The starting design is a 93-residue minibinder that rests two of its helices against an N-acetylmuramoyl-L-alanine amidase from Prevotellaceae.

Target sequence: MKTLLPMKDVQFLVLHCSATRVGQKVTVKDIDRWHRARGWSGGCGYHWVVLQDGTIQAGRPEALAGSHVRHYNQHTIGICYVGGINEKGQYADTRTPAQKAALHFLLKDLKESYPKAKICGHRDFPNVRKLCPCFDAAKEYADLNALSPE

Starting binder: MDIDNLSPEELYKKQIKGIIESTFSKEEKKEMKKWLDEFVEKTKNLKNSEEIDKILESYLKKVKDKNFARRLRLIAGLIALIQGIELKAKFNQ

Here is the predicted structure of the unmutated complex.
Amino acid sequence: MKTLLPMKDVQFLVLHCSATRVGQKVTVKDIDRWHRARGWSGGCGYHWVVLQDGTIQAGRPEALAGSHVRHYNQHTIGICYVGGINEKGQYADTRTPAQKAALHFLLKDLKESYPKAKICGHRDFPNVRKLCPCFDAAKEYADLNALSPE
Amino acid sequence: MDIDNLSPEELYKKQIKGIIESTFSKEEKKEMKKWLDEFVEKTKNLKNSEEIDKILESYLKKVKDKNFARRLRLIAGLIALIQGIELKAKFNQ
């Protein structure tokens, strides 16, 4: 039996998009199914998923390493918003106002539990060619990153 | 696509439902619903975040599962927002 790895020290809160079109209905159950089809026995590789209407859904337990940033999964919490592809089929920041509000609310709560962790995007990691999450997350959430005392 | 037309209260209620429905344990769902009713009743007339935080912390002391505790905190924060109160960050307690 393959055992999921435990989470270690959380250094980053990482934003992702699902890389799906606006209007496509996607839930945590869909992502779980897709990730299992990839051979990921833990299912959904993200810890949190935010739907286009702002709905917040729980994914993988935070005590377990996700499957969302190669080589960093034991040190990162993965947060995925549904979207990332616009009506023209192009990668874009498709976050709805409801998603922006939900993401900020969720990230603020996560920062309280992981005050040293930095909020960033998937594309901010080394050797990541993807545009995910299709906006500059470190800049977007600089206010929350600034709240971390040392 | 249309911009979200939900009022803030409608959005918060939808978010609470989503957190509850994405829970994997039937026992956790039952506990969350029971706790939700009690929490709303105890906090509906409170006017400041400190009083709400005290009630929330009394519940959280009993919770060992970190993921369950976060779900309770998120729901509590959303309930407080529906009541017009923003719970304060606790980074430097």
């Amino acid at each position: 039996m393959k055992t999921l790895l435990p989470m270690k020290d959380v250094q980053f809160l990482v934003l992702h998009c699902s890389a799906t079109r606006v209007g496509q209905k996607v839930t945590v159950k869909d992502i779980d199914r897709w990730h299992r089809a990839r051979g990921w026995s833990g299912g959904c590789g993200y810890h949190w998923v935010v739907l286009q209407d702002g709905t917040i859904q729980a994914g993988r337990p935070e005590a377990l390493a996700g499957s969302h940033v190669r080589h960093y999964n034991q040190h990162t919490i993965g947060i995925c918003y549904v979207g990332g592809i616009n009506e023209k089929g192009q990668y874009a920041d498709t976050r709805t106002p409801a998603q922006k509000a939900a993401l900020h609310f969720l990230l603020k709560d996560l920062k309280e539990s992981y005050p040293k962790a930095k909020i960033c995007g998937h594309r901010d990691f080394p050797n990541v060619r993807k545009l995910c999450p299709c906006f500059d997350a470190a800049k977007e959430y600089a206010d929350l990153n600034a709240l971390s005392p040392e | 696509m249309d911009i979200d037309n939900l009022s803030p209260e409608e959005l918060y209620k939808k978010q609470i439902k989503g957190i509850i429905e994405s829970t994997f344990s039937k026992e956790e769902k039952k506990e969350m619903k029971k706790w939700l009713d009690e929490f709303v009743e105890k906090t509906k007339n409170l006017k400041n975040s400190e009083e709400i935080d005290k009630i929330l912390e009394s519940y959280l002391k009993k919770v060992k599962d970190k993921n369950f505790a976060r779900r309770l905190r998120l729901i509590a924060g959303l309930i407080a927002l529906i009541q017009g109160i923003e719970l304060k960050a606790k980074f430097n307690q």

Binder helix 1 follows the target's stretch from D53 to A58, with a backbone hydrogen bond joining binder I19 to target I56. Helix 4 covers the target's hydrophobic W48 and F105 and forms salt bridges with its acidic E62 and D109. All structures and outcomes here are computed, and none has been tested by experiment.

Q: In the binder's C-terminal loop, K88 grazes target E112, and F91 rests on target K111, E112 and L147. How would binding shift with K88M and F91L?

A: It would likely weaken, so the starting design remains the running best. Neither new residue holds a steady contact, and binder E86 loses its salt bridge to target K108. The loop seems to lose its footing, though either substitution could be responsible.

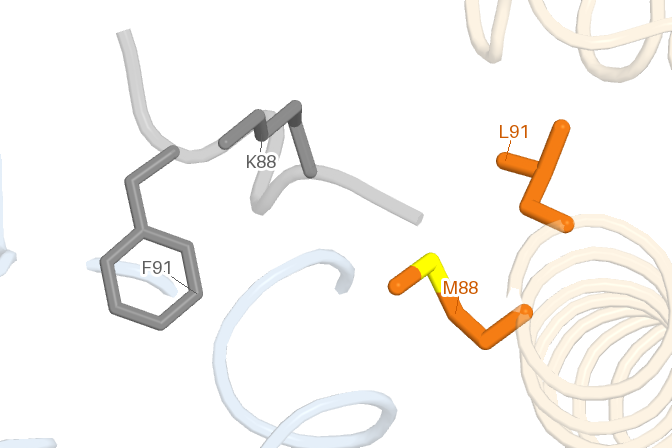
K88M and F91L, with the old binder overlaid on the new pose, old side chains in gray and new in orange; target residues, blue elsewhere, are too distant to appear. The close-ups each come from a single predicted structure, whose polar contacts are dashed; some don't hold up in repeat predictions, and the text doesn't count them.

Q: Binder W35, in helix 2, has no steady target contact, and G77, in helix 4, only brushes target F105. Is the variant with W35L and G77K predicted to improve on the running best?

A: Yes, by a wide margin, and both substitutions are carried forward. K77 lies against target F105 and forms salt bridges with target D109 and E112, while L35 stays off the interface. Lysine plausibly suits this spot because its hydrocarbon stem can cover the ring while its charged tip reaches the acids, although its effect is not separated from that of W35L.

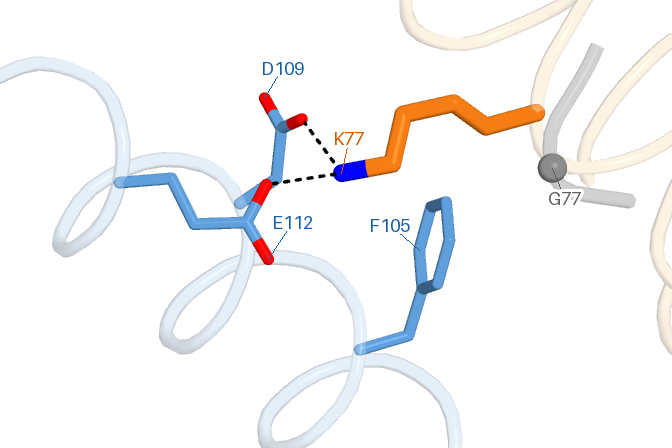
G77K with target F105, D109 and E112.

Q: Binder K14, in helix 1, touches target T55 and pairs with target D53, while K88 now has no steady partner. Does the variant with K14V and K88E lose or gain affinity?

A: It is predicted to lose affinity and is set aside. V14 still touches target T55 but cannot form the salt bridge, and E88 finds no partner. The missing charge pair is a likely cause.

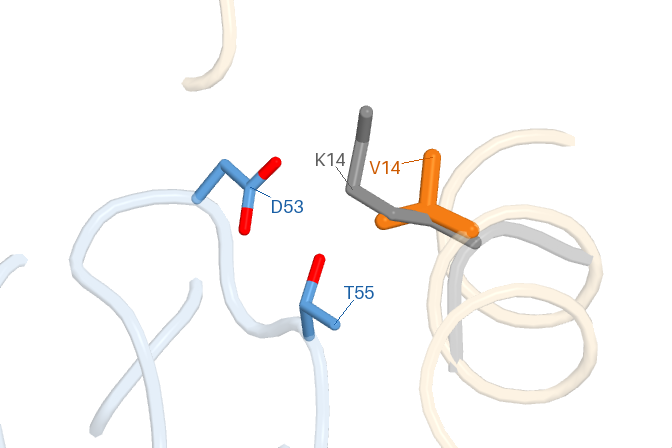
K14V with target D53 and T55.

Q: Binder I3, in the N-terminal loop, touches target D53 and T96. S22, in helix 1, meets target Q57 and hydrogen-bonds to the backbone of target A58. What would I3V and S22N do to binding?

A: They would probably weaken it greatly, and neither is kept. V3 touches target D53 and A98, while N22 stays beside target Q57 without the hydrogen bond. The backbone bond between binder I19 and target I56 also disappears, suggesting that helix 1 sits less snugly.

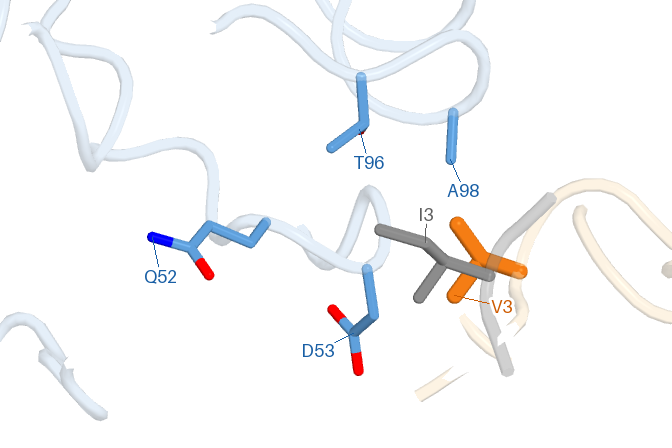
I3V with target Q52, D53, T96 and A98.

Q: Binder Y12, in helix 1, has no steady contact. R73, in helix 4, pairs with target D109 and E112 and hydrogen-bonds to target S113. Are Y12R and R73M predicted to be an improvement?

A: Yes, and this variant becomes the running best. R12 only grazes target A101 and F105, and M73 only grazes target D109 and S113. Elsewhere, new hydrogen bonds link binder R71 to the backbone of target G59, and the backbone of binder F91 to target S113. These may offset the lost salt bridges, but the contacts do not clearly explain the gain.

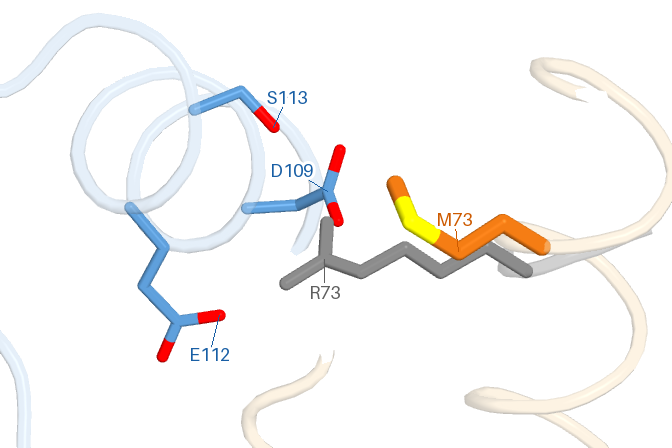
R73M with target D109, E112 and S113.

Q: Binder S22 bonds to the backbone of target A58, and L78, in helix 4, leans on target F105. Is affinity lost or gained with S22V and L78M?

A: A large loss is predicted, so the running best stands. M78 keeps the contact with target F105, but V22 touches only target Q57. Valine has no hydroxyl to make serine's hydrogen bond, which may account for much of the damage.

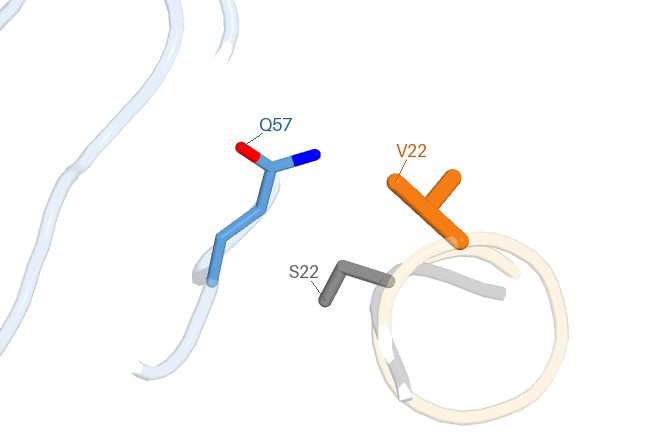
S22V with target Q57, the old binder overlaid on the new pose.

Q: Binder A89, in the C-terminal loop, lightly touches target E112, and S22 sits against target Q57 and A58. How would binding respond to S22Q and A89I?

A: It would likely weaken sharply, and the variant is dropped. The binder cannot be placed with confidence, so its contacts are unknown. Glutamine may be too long for the space that serine fills, though A89I could contribute.

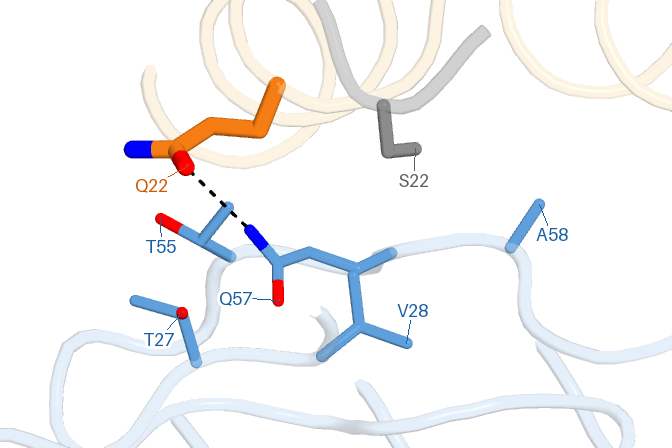
S22Q with target T27, V28, T55, Q57 and A58.

Q: In binder helix 4, R71 touches target A58 and bonds to the backbone of target G59, while M73 skims target D109 and S113. Should R71L with M73H be expected to beat the running best?

A: No, the prediction is roughly equal, and nothing is carried forward. L71 nestles against target W48 and A58, and H73 just reaches target D109. New hydrophobic contact may make up for the lost hydrogen bond.

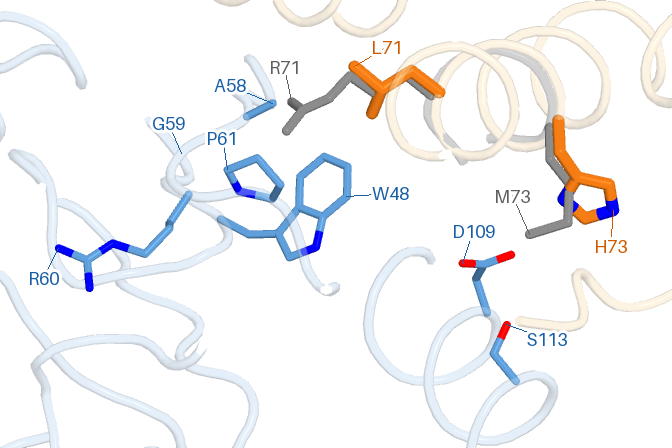
R71L and M73H with target residues including W48, A58, G59, D109 and S113.

Q: Binder R71 bonds to the backbone of target G59, and F91 uses its own backbone to bond to target S113. Does the variant with R71M and F91H lose or gain affinity?

A: Neither, according to the prediction, so the running best is unchanged. M71 lies against target W48 and A58, as leucine does, and H91 keeps a faint contact with target S113. Position 71 appears to accept either a polar bond or nonpolar packing.

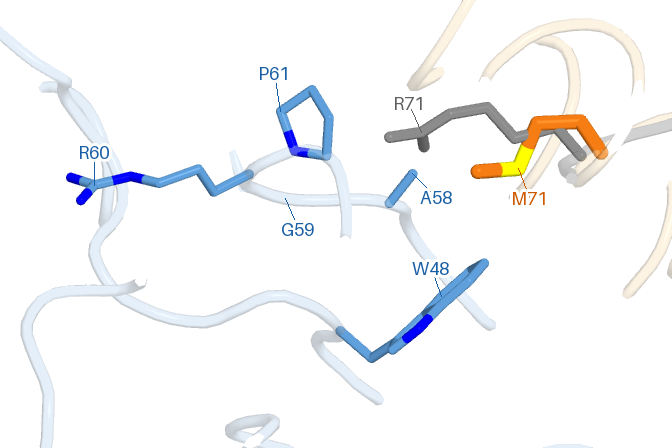
R71M with target W48, A58, G59, R60 and P61.

Q: In binder helix 4, R70 forms salt bridges with target E62 and D109, and K77 with target D109 and E112. How would binding change with R70H and K77N?

A: It would probably be much weaker, and both are discarded. No reliable bound arrangement emerges. Removing two positive charges that face an acidic surface is a plausible reason.

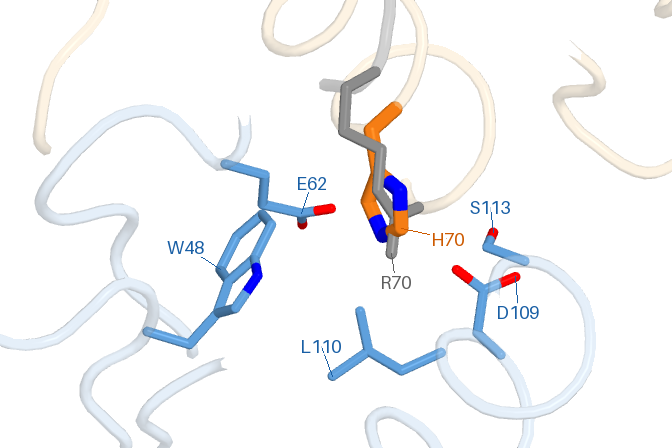
R70H with target W48, E62, D109, L110 and S113.

Q: Binder R70 spans target E62 and D109, while A89 hardly reaches target E112. Is the variant with R70S and A89Y predicted to be a step forward?

A: No, a long step backward, and it is not kept. S70 has no steady contact, and Y89 still only brushes target E112. With K77 retained this time, the result suggests that the salt bridges of R70 matter in themselves.

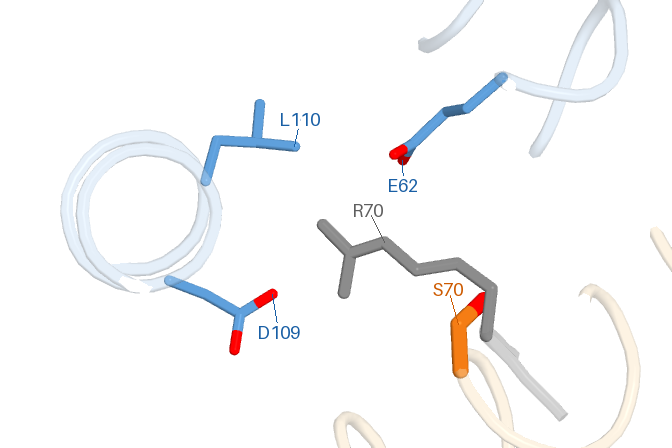
R70S with target E62, D109 and L110.

Q: Binder Q15, in helix 1, lies against target I56, and N67, in helix 4, against target P61. Does affinity rise or fall with Q15I and N67L?

A: Predicted affinity falls steeply, and the running best stays. The modelled placement is too uncertain to show why. Both substitutions replace an amide with a hydrocarbon, so one or both sites may prefer a polar group.

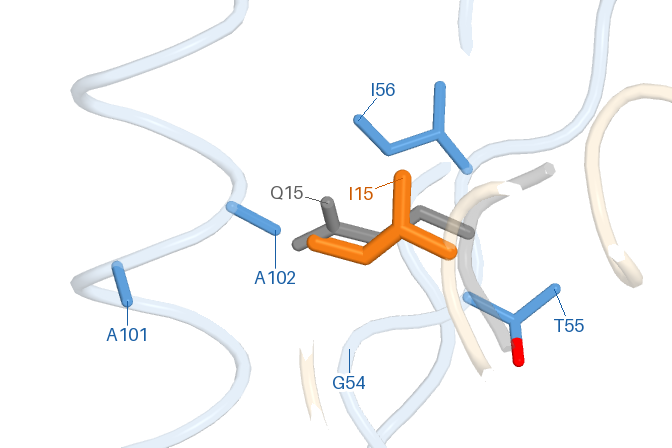
Q15I with target G54, T55, I56, A101 and A102.

Q: In the binder's N-terminal loop, M1 rests on target D53 and L6 grazes it. What would happen to binding with M1F and L6I?

A: It would likely weaken, so neither is adopted. F1 still rests on target D53, and I6 has no steady contact. Such small contact changes do not explain the decline.

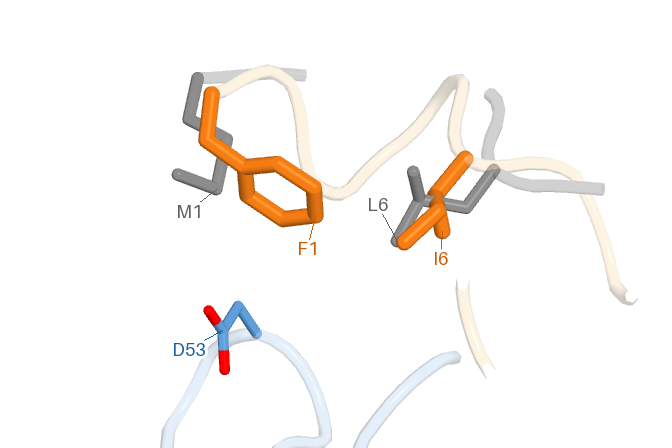
M1F and L6I with target D53.

Q: Binder K14 pairs with target D53 and touches target T55, while N67 meets target P61. Are K14D and N67L expected to improve on the running best?

A: No, they are predicted to be far worse and are dropped. The complex is too uncertain to read contacts from. Aspartate would put a negative charge near target D53, where repulsion is likely, but N67L also occurs in the poorly placed Q15I variant and could be at fault in both.

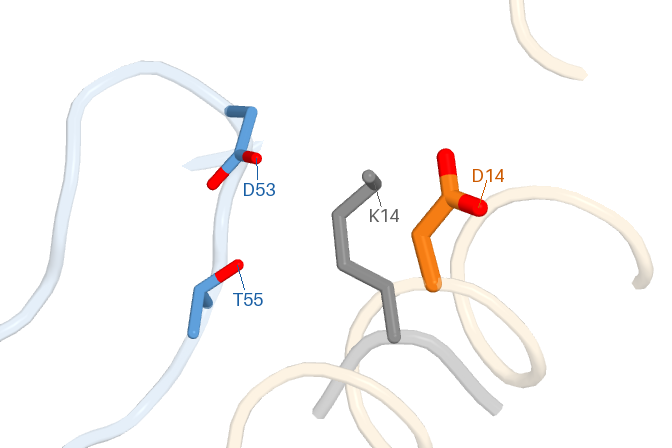
K14D with target D53 and T55.

Q: Binder R70 pairs with target E62 and D109, and L87, in the C-terminal loop, skims target E112. Do R70K and L87V cost or add affinity?

A: They are predicted to cost a great deal, and the running best holds. K70 keeps both salt bridges and adds a hydrogen bond to target S113. V87 has no steady contact, and binder L74 loses touch with target L106. These changes do not account for so large a loss, but they caution against assuming that lysine can stand in for arginine.

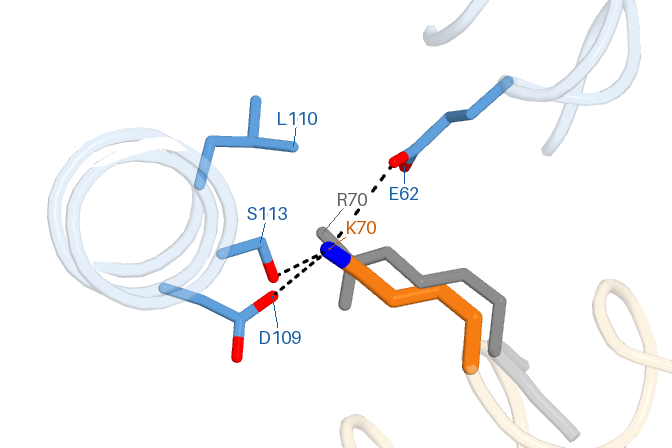
R70K with target E62, D109, L110 and S113.

Q: Binder D4, in the N-terminal loop, grazes target P97, while K77 covers target F105 and pairs with target D109 and E112. How would binding shift with D4S and K77M?

A: It would probably weaken greatly, so both are left behind. S4 has no steady contact, and M77 keeps the contact with target F105 but loses the salt bridges. Because methionine mimics lysine's stem without its charge, the charge seems important here, although D4S may share the blame.

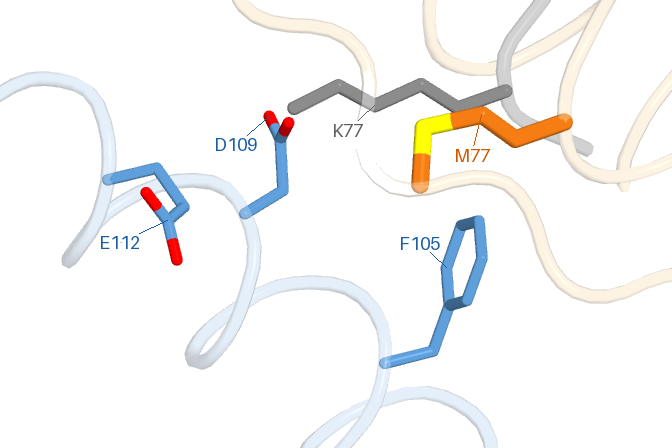
K77M with target F105, D109 and E112.

Q: Binder D37, in helix 2, has no steady target contact, while L74, in helix 4, sits among target W48, F105, L106 and D109. Is the variant with D37K and L74A predicted to be an improvement?

A: Yes, and it becomes the running best. K37 stays off the interface, and A74 only brushes target F105 and D109. Binder I19 now reaches target W48, and binder K77 lies against target D109 while giving up its salt bridge to target E112. A smaller side chain may let the neighbours settle closer, but the charge reversal at position 37 could also contribute.

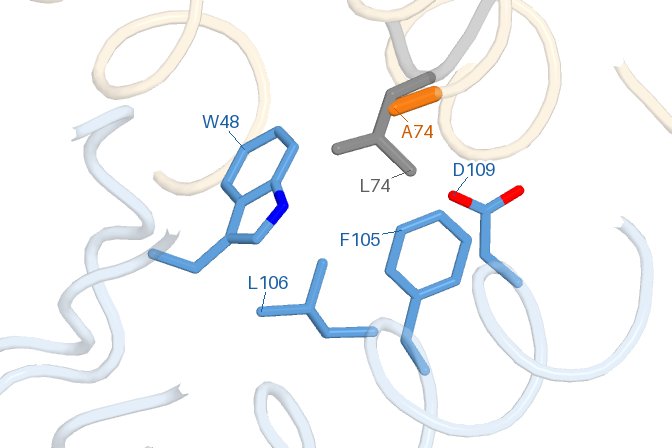
L74A with target W48, F105, L106 and D109.

This variant is the overall best. It carries Y12R, W35L, D37K, R73M, L74A and G77K, has a confidently modelled interface, and is predicted to bind far better than the starting design.

Final binder: MDIDNLSPEELRKKQIKGIIESTFSKEEKKEMKKLLKEFVEKTKNLKNSEEIDKILESYLKKVKDKNFARRLMAIAKLIALIQGIELKAKFNQ

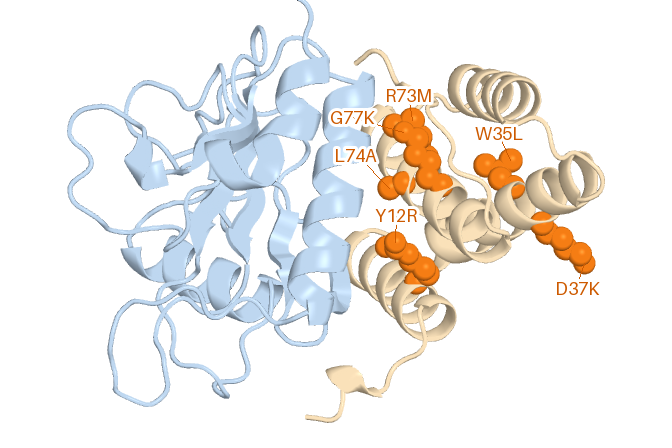
The whole final complex, with the target in pale blue, the binder in pale orange and the side chains that differ from the start as orange spheres.

The predictions favor a binder that follows the target's strand with helix 1 and meets its acidic and aromatic patch with helix 4. Since the substitutions come in pairs, the preference at each position is an inference. On helix 1, the favored pattern is lysine at 14 facing target D53, glutamine at 15 and the backbone of I19 against target I56, and a small serine at 22 bonding to the backbone of target A58.

On helix 4, the predictions favor arginine at 70 between target E62 and D109, lysine at 77 across target F105 and D109, and retaining N67 beside target P61 and the leucines at 78 and 81 on target F105. Binder position 71 accepts arginine, leucine or methionine, 73 needs no charge, and 74 can be as small as alanine. They argue against removing the positive charge at 14, 70 or 77, enlarging residue 22, or placing leucine at 67, and even lysine at 70 looks risky.